The target was human Protein yippee-like 1: MVKMTKSKTFQAYLPNCHRTYSCIHCRAHLANHDELISKSFQGSQGRAYLFNSVVNVGCGPAEERVLLTGLHAVADIYCENCKTTLGWKYEHAFESSQKYKEGKFIIELAHMIKDNGWE

The starting antibody Fv, with VH and VL each numbered sequentially: VH: QVQLVQSGAEVKKPGASVKVSCKASGYTFTEYILNWVRQATGQGLEWMGWILPKNGLTGYAQKFQGRVTMTRNTSISTAYMELSSLRSEDTAVYYCARGLGGYSVPGMAYWGQGTTVTVSS VL: QSVLTQPPSVSAAPGQKVTISCSGSSSISELLHVSWYQQLPGTAPKLLIYDNNKRPSGIPDRFSGSKSGTSATLGITGLQTGDEADYYCGTALPGPTVYFVFGGGTKLTVL

The two are predicted to dock like this:
Amino acid sequence: MVKMTKSKTFQAYLPNCHRTYSCIHCRAHLANHDELISKSFQGSQGRAYLFNSVVNVGCGPAEERVLLTGLHAVADIYCENCKTTLGWKYEHAFESSQKYKEGKFIIELAHMIKDNGWE
Amino acid sequence: QVQLVQSGAEVKKPGASVKVSCKASGYTFTEYILNWVRQATGQGLEWMGWILPKNGLTGYAQKFQGRVTMTRNTSISTAYMELSSLRSEDTAVYYCARGLGGYSVPGMAYWGQGTTVTVSS
Amino acid sequence: QSVLTQPPSVSAAPGQKVTISCSGSSSISELLHVSWYQQLPGTAPKLLIYDNNKRPSGIPDRFSGSKSGTSATLGITGLQTGDEADYYCGTALPGPTVYFVFGGGTKLTVL
């Protein structure tokens, strides 16, 4: 399994041998399926996936929000190439049971397409 | 013993505003979300929104966005709900309610006694 | 057209079992942190079930909750005349922040 060591630019590409998710709007690579932590999340546009790492993703400023599982500091994330909104990044969790999310990324399925490596 | 004590009944004319208070005791006021819920006579429960007293963050039901304002005064452990541009349809009992978990919106375990607001010409 | 649909009424005899359903509309992909409330006439609601299937302290185990996808159920066994009340389900809703919605309510008559 190959992991990306950099993210935040369109210049980052995931290896073709992995199942990848790409921005539905511009096809920039976003995440390797092997970095998926959980499919059990929900955003305003429907189902969302939690990833350990992403590429070609920019972050907005962090804000405190009350989410389904409590108070968090989160930053909206967007595709670095086309600027479409993708989801959010967890910056801080105020509940100890939620700390595992810190530094992880949510991308809503409505903003992704399966790209390379799927059968 | 968690208690939520609300202000008394109000009678208002259409177009006016109402501000209902909810004084909390028996717990750390800043660490728990308070919800506001209303119920017209013979009707179901209607969720209006929440406030987190710690920082003043709110979430409002779409129906009330633009007419409702939820605030708090942490020095007296009191939350407020203000509804503007009142109509006869706003005649209801208004409740404040707190959940079991601090930052949790669902699971409203503790309820105020309710405040009757009557809007009539 | 409500986001959560409950039957308007249900009835059963003392000692019997009853279930009350709660169904999300097509706009809901999943019910989240389902809670159930009992409201006796002239009183504030009382929490019976939270987090889909958990009972707060003081709620007897003859009240139970379950959730599957877009549907939730409140079960009441050993019905008593004192159980005659209105019952509401509620679900969290996702968004930029969390929201909530109640179902329309179900009147339980114990005959």

All structures and outcomes here were computed from predicted models of the binding interface, and none was measured.

## Trial 1: VL L31V

Our calculations indicated that VL L31V was neutral toward complex formation. Neither leucine nor valine at this CDR-L1 position kept in contact with the target, which may explain why a shorter side chain was tolerated. Elsewhere, VH gained contacts with target F94 and E95 while VL lost some with target Q42 and L68. The starting design stayed in place.

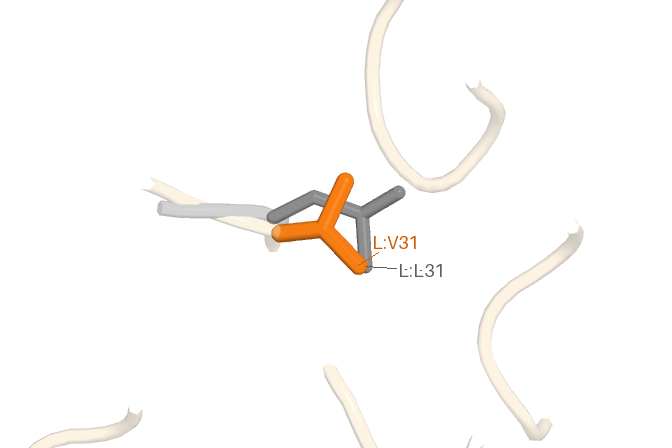
VL L31V, with the old side chain gray and the new one orange; target residues, blue in close-ups, were too distant to draw here. The close-ups each come from a single predicted structure, whose polar contacts are dashed; the text follows the consensus of the predictions, so the two can differ.

## Trial 2: VL A92F

VL A92F appeared to impair predicted binding severely. The CDR-L3 alanine had only grazed target L68, and with phenylalanine the binder could not be placed reliably. Perhaps there was no room for an aromatic ring. The mutation was dropped.

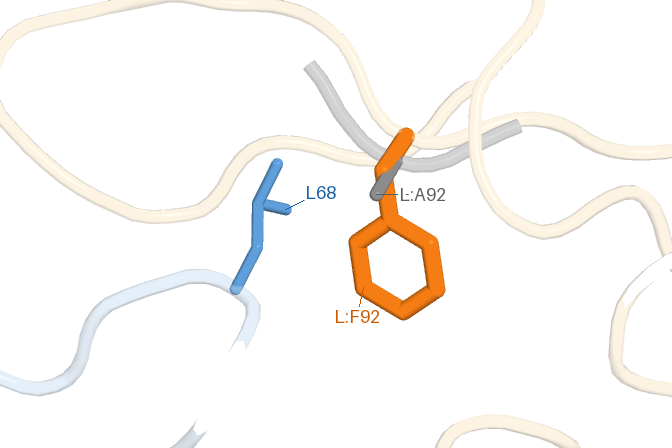
VL A92F beside target L68.

## Trial 3: VH Y103V

Weaker binding was computed for VH Y103V. The CDR-H3 tyrosine had rested against target L71, whereas valine touched V66, G70 and L71. Although other contacts also formed, VH I33 lost target V66, VH L52 lost target L71, and VL T97 lost its hydrogen bond to the V66 backbone. The smaller residue may have reseated the binder at its neighbors' expense, so tyrosine stayed.

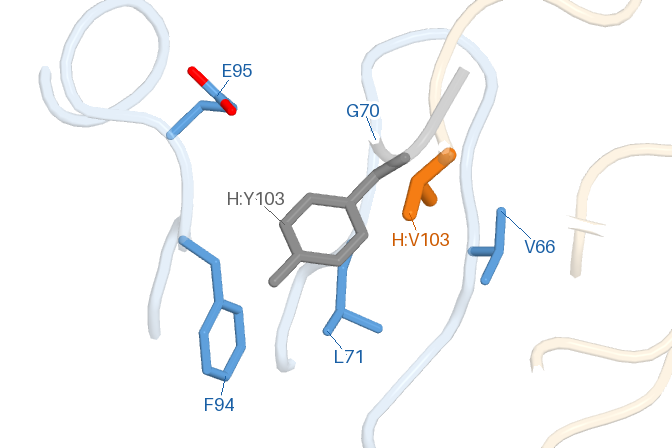
VH Y103V with target V66, G70, L71, F94 and E95.

## Trial 4: VL L32P

With VL L32P, predicted affinity stayed about where it was. Proline lay against target L68 as leucine had, so this CDR-L1 position seemed able to make its nonpolar contact with either. The mutation was not kept.

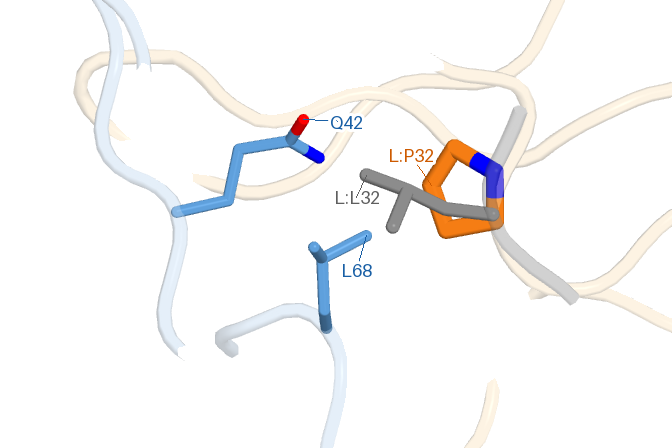
VL L32P near target Q42 and L68.

## Trial 5: VL G95L

Our model suggested that VL G95L probably hindered recognition of the target. Both residues merely brushed target S44, but the backbone hydrogen bond between VL V98 and target V66 disappeared, as did CDR-L1 contacts with target Q42 and L68. VH gained contacts with target F94. Glycine permits backbone angles that leucine resists, so CDR-L3 may have changed shape. Glycine was retained.

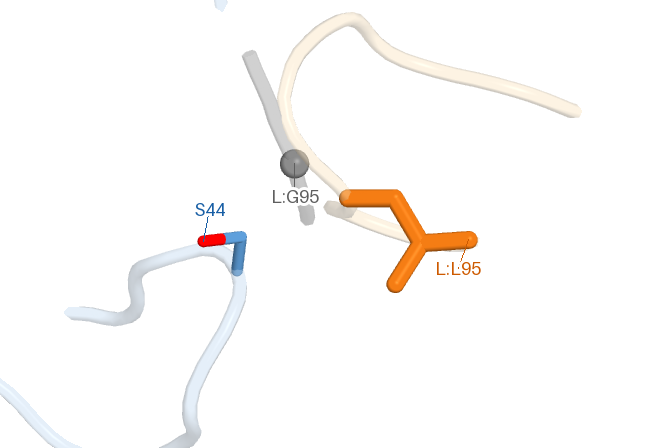
VL G95L beside target S44.

## Trial 6: VL L93Y

Once VL L93Y was made, the binder was expected to grip the target slightly more tightly than the starting design. The CDR-L3 leucine had skimmed target L68, while tyrosine made no lasting contact, and VL S29 lost its hydrogen bond to target Q42. The contacts therefore did not explain the gain. This became the best design so far.

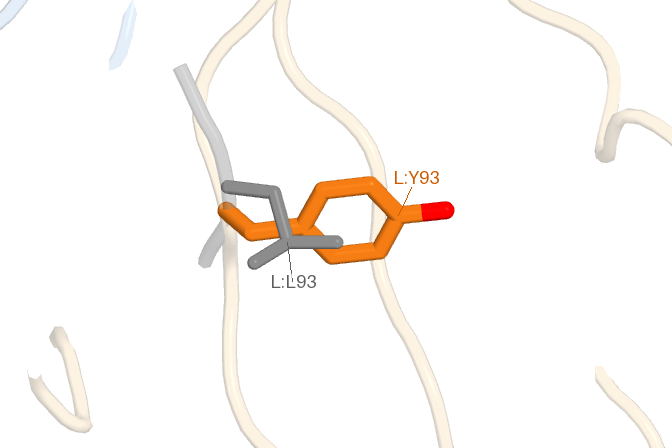
VL L93Y, with no target residue near enough to draw.

## Trial 7: VH K54Y, VH G102K and VL F100V

Our calculations indicated that VH K54Y, VH G102K and VL F100V together slightly favored complex formation. In CDR-H2, lysine 54 had touched target L71, and tyrosine reached both L71 and F94, a hydrophobic pair well suited to an aromatic ring. VH K102 in CDR-H3 only grazed target E95, and VL position 100 in CDR-L3 had no stable contact before or after.

Meanwhile, VL L32 shifted from target L68 to Q42, and VL T97 and V98 lost their hydrogen bonds to the target V66 backbone. The tyrosine made the clearest new contact, but no mutation was tested alone. All three were carried forward.

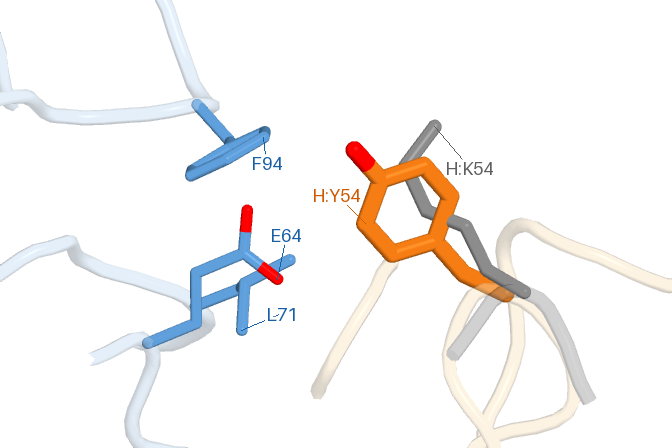
VH K54Y with target E64, L71 and F94.

## Trial 8: VH Y54L and VH N55H

VH Y54L with VH N55H appeared to impair modelled binding. Leucine gave up the tyrosine's hold on target L71 and F94. Next to it in CDR-H2, histidine preserved the asparagine's hydrogen bond to target E64 and added contact with L71. Losing the aromatic packing was a plausible cause, though the histidine could not be cleared. Neither mutation was kept.

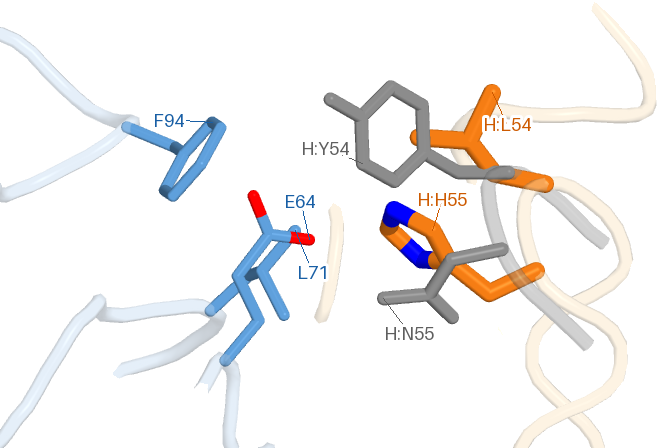
VH Y54L and VH N55H with target E64, L71 and F94.

## Trial 9: VL P94Q

Essentially unaltered binding was computed for VL P94Q. The CDR-L3 proline had sat against target G43 and L68. Glutamine kept both, added Q42 and L67, and hydrogen-bonded to the L68 backbone. The cost of ordering and desolvating a flexible polar side chain may have cancelled those additions. Proline stayed.

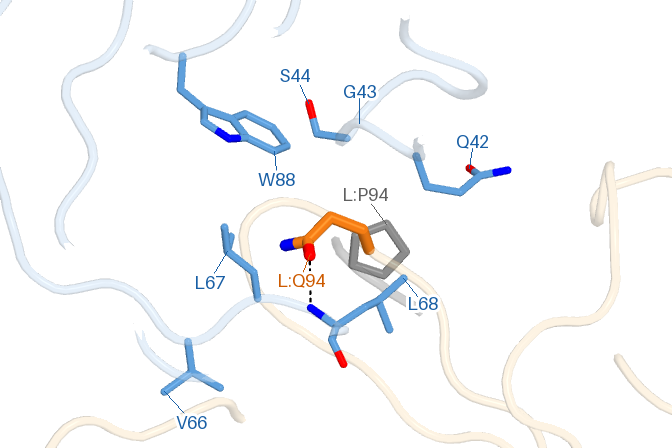
VL P94Q among target Q42, G43, S44, V66, L67, L68 and W88.

## Trial 10: VL Y93L and VL V100Y

With VL Y93L and VL V100Y, predicted affinity hardly moved. Position 93 was at most in glancing contact with target L68, and position 100 engaged the target with neither side chain. Gains and losses elsewhere seemed to balance, consistent with a minor role for these CDR-L3 side chains. The best design so far kept VL Y93 and V100.

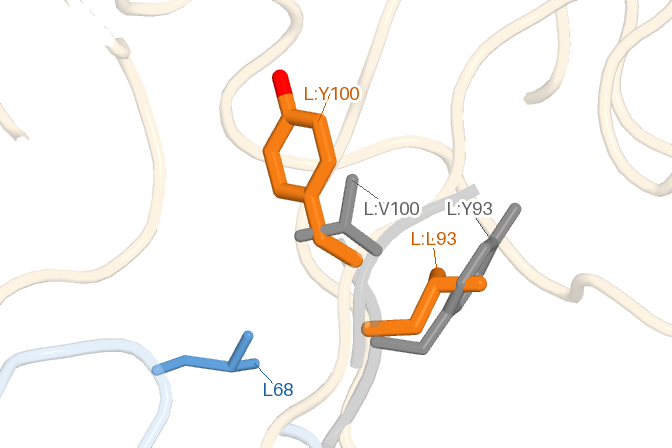
VL Y93L and VL V100Y with target L68.

## Trial 11: VH L57K

Our model suggested that VH L57K had little effect on recognition. The CDR-H2 leucine had lightly touched target E64 and R65, whereas lysine hydrogen-bonded to the E64 backbone. VH Y54 also replaced VH N55 as a hydrogen-bond partner of target E64. Such polar contacts compete with water and may have added little overall. The mutation was not adopted in this trial.

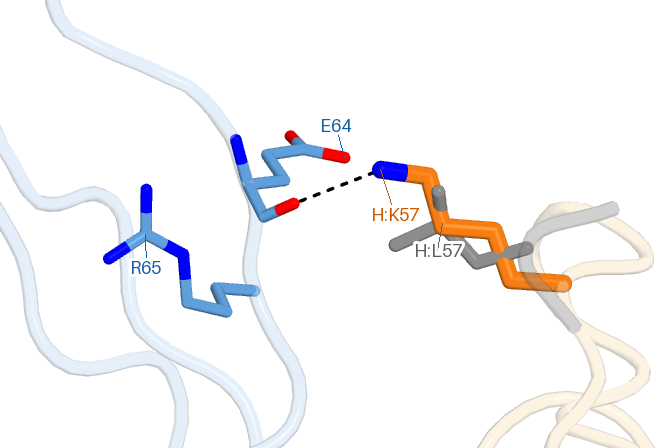
VH L57K near target E64 and R65.

## Trial 12: VH I33K, VH L52N and VH L57K

Once VH I33K, L52N and L57K were made, the predicted grip was far looser than that of the best design so far. VH I33 in CDR-H1 and L52 in CDR-H2 had both covered target V66, with L52 also reaching target L71. Afterward, no reliable binding arrangement emerged. Since L57K alone was neutral, the likely problem was charge or polarity against that hydrophobic patch, from one or both of the other mutations. The set was discarded.

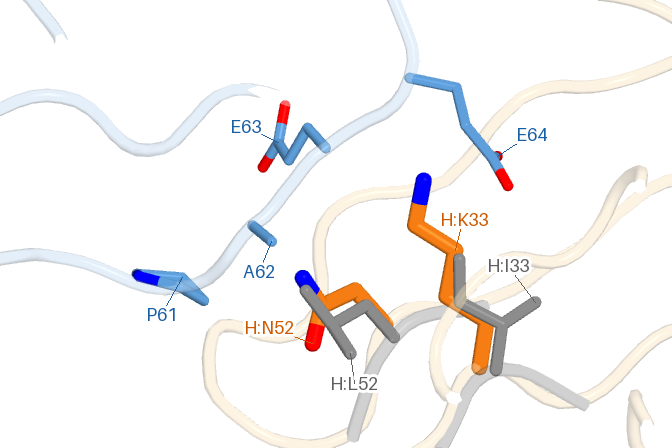
VH L52N and VH I33K, with the old binder overlaid on the new pose, near target P61, A62, E63 and E64.

## Trial 13: VL E30H

Our calculations indicated that VL E30H disfavored complex formation. The CDR-L1 glutamate had been in marginal contact with target Q42, and histidine held no contact. VL L32 also lost target Q42, and VL P94 lost target G43. Glutamate may have helped position VL against this target loop, and it was retained.

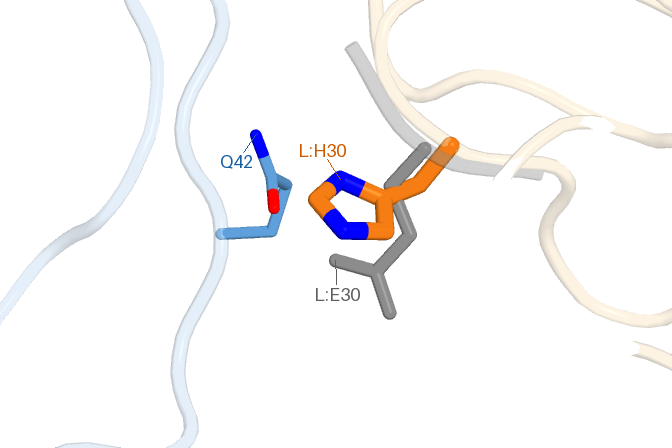
VL E30H beside target Q42.

## Trial 14: VH L57E, VL H33W and VL P94Q

Together, VH L57E, VL H33W and VL P94Q appeared to impair predicted binding. VH E57 engaged target R65 and V66 more closely than leucine had and hydrogen-bonded to the V66 backbone, while VL Q94 bonded to target Q42 and the L68 backbone. In CDR-L1, however, histidine 33 had nestled against target L68, and the bulkier tryptophan only skimmed L68 and T69. Because P94Q alone was neutral, suspicion fell on the tryptophan's fit or the glutamate's charge near target E64. None of the three was kept.

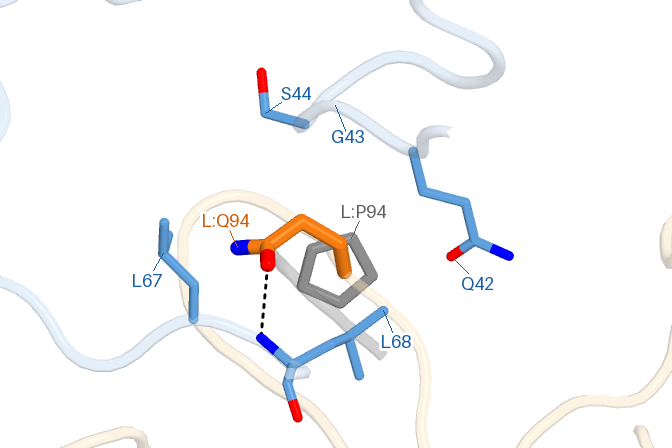
VL P94Q with target Q42, G43, S44, L67 and L68.

## Trial 15: VH V105M

Weaker binding was computed for VH V105M. Either residue at this CDR-H3 position only brushed target V66, but with methionine VH I33 lost V66, and VH Y103 lost target G70 and E95. The longer side chain may have displaced its neighbors. Valine stayed.

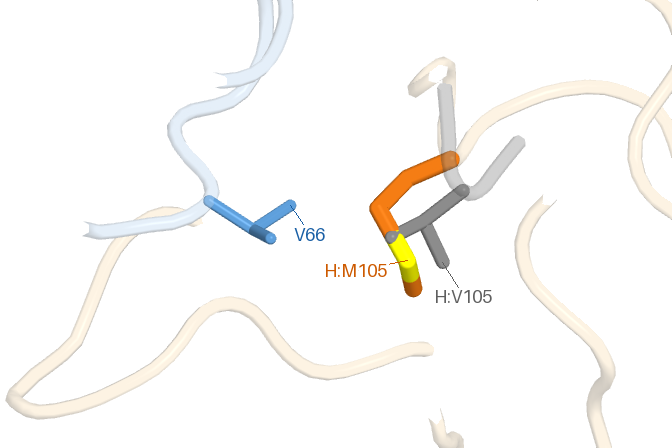
VH V105M beside target V66.

## Trial 16: VH L57K and VH S104R

With VH L57K and VH S104R, predicted affinity rose. Serine 104 in CDR-H3 had made no lasting contact, whereas arginine lay along target T69 and hydrogen-bonded to its backbone, a job suited to a long side chain tipped with hydrogen-bond donors. VH K57 only grazed target E64, whose hydrogen bond again passed from VH N55 to Y54. As L57K alone had been neutral in the same background, S104R probably supplied the gain. Both mutations entered the best design so far.

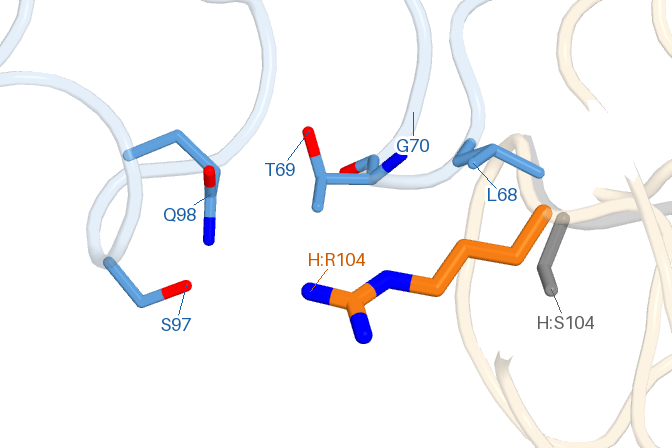
VH S104R with target L68, T69, G70, S97 and Q98.

## Trial 17: VH L52I and VL L32T

Our model suggested that VH L52I with VL L32T strongly hindered recognition. Isoleucine kept the leucine's contact with target L71 and added V66, while threonine loosened the VL contact with target Q42. VH Y54 lost its bond to target E64 and VH R104 no longer lay against target T69, although new hydrogen bonds formed elsewhere. Both replacements branch close to the backbone and might have strained their loops, but the contacts did not account for so large a drop. Neither was kept.

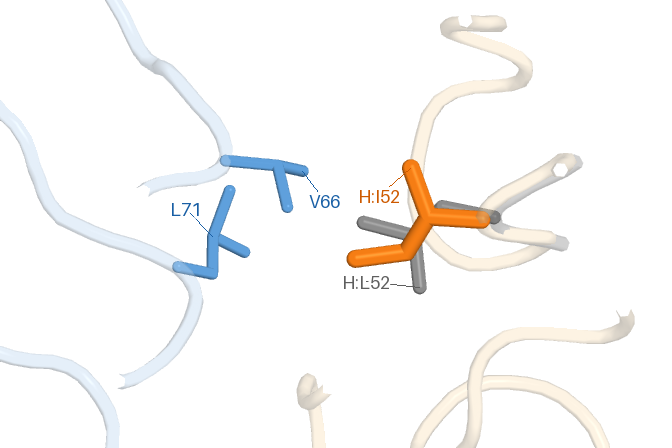
VH L52I with target V66 and L71.

## The resulting design

The overall best came from trial 16 and was predicted to bind far better than the start, with moderate confidence in its modelled interface. It carried VH K54Y, L57K, G102K and S104R, plus VL L93Y and F100V.

Its sequence was: VH: QVQLVQSGAEVKKPGASVKVSCKASGYTFTEYILNWVRQATGQGLEWMGWILPYNGKTGYAQKFQGRVTMTRNTSISTAYMELSSLRSEDTAVYYCARGLGKYRVPGMAYWGQGTTVTVSS VL: QSVLTQPPSVSAAPGQKVTISCSGSSSISELLHVSWYQQLPGTAPKLLIYDNNKRPSGIPDRFSGSKSGTSATLGITGLQTGDEADYYCGTAYPGPTVYVVFGGGTKLTVL

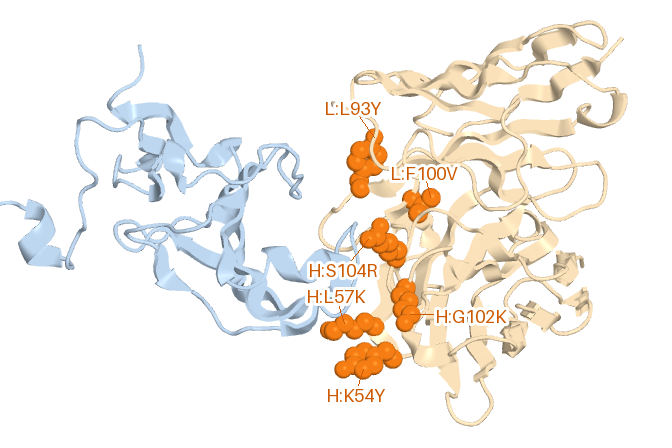
The whole final complex, with the target pale blue, the binder pale orange and side chains that differ from the start as orange spheres.

## What the target wanted

The predictions favored nonpolar and aromatic cover for the target stretch from V66 to L71, together with F94. VH I33 and W50 met target V66, VH L52 met L71, and the tyrosines at VH 54 and 103 each spanned L71 and F94. VL H33, P94 and V98 gathered around target L68, while VL L32 and P94 reached the loop at Q42. The favored design supplemented this packing with hydrogen bonds from VH R104 to the target T69 backbone and from VH Y54 to target E64.

The predictions disfavored extra bulk at VL A92, VH V105 and probably VL G95, along with valine at VH 103 and histidine at VL 30. Combined mutations also argued, less directly, against polar residues at VH 33 and 52, losing the ring at VH 54, and pairing VH I52 with VL T32. Extra hydrogen bonds alone did not ensure better predicted binding, and the clearest gain came from reaching a new backbone partner while the hydrophobic contacts stayed largely intact.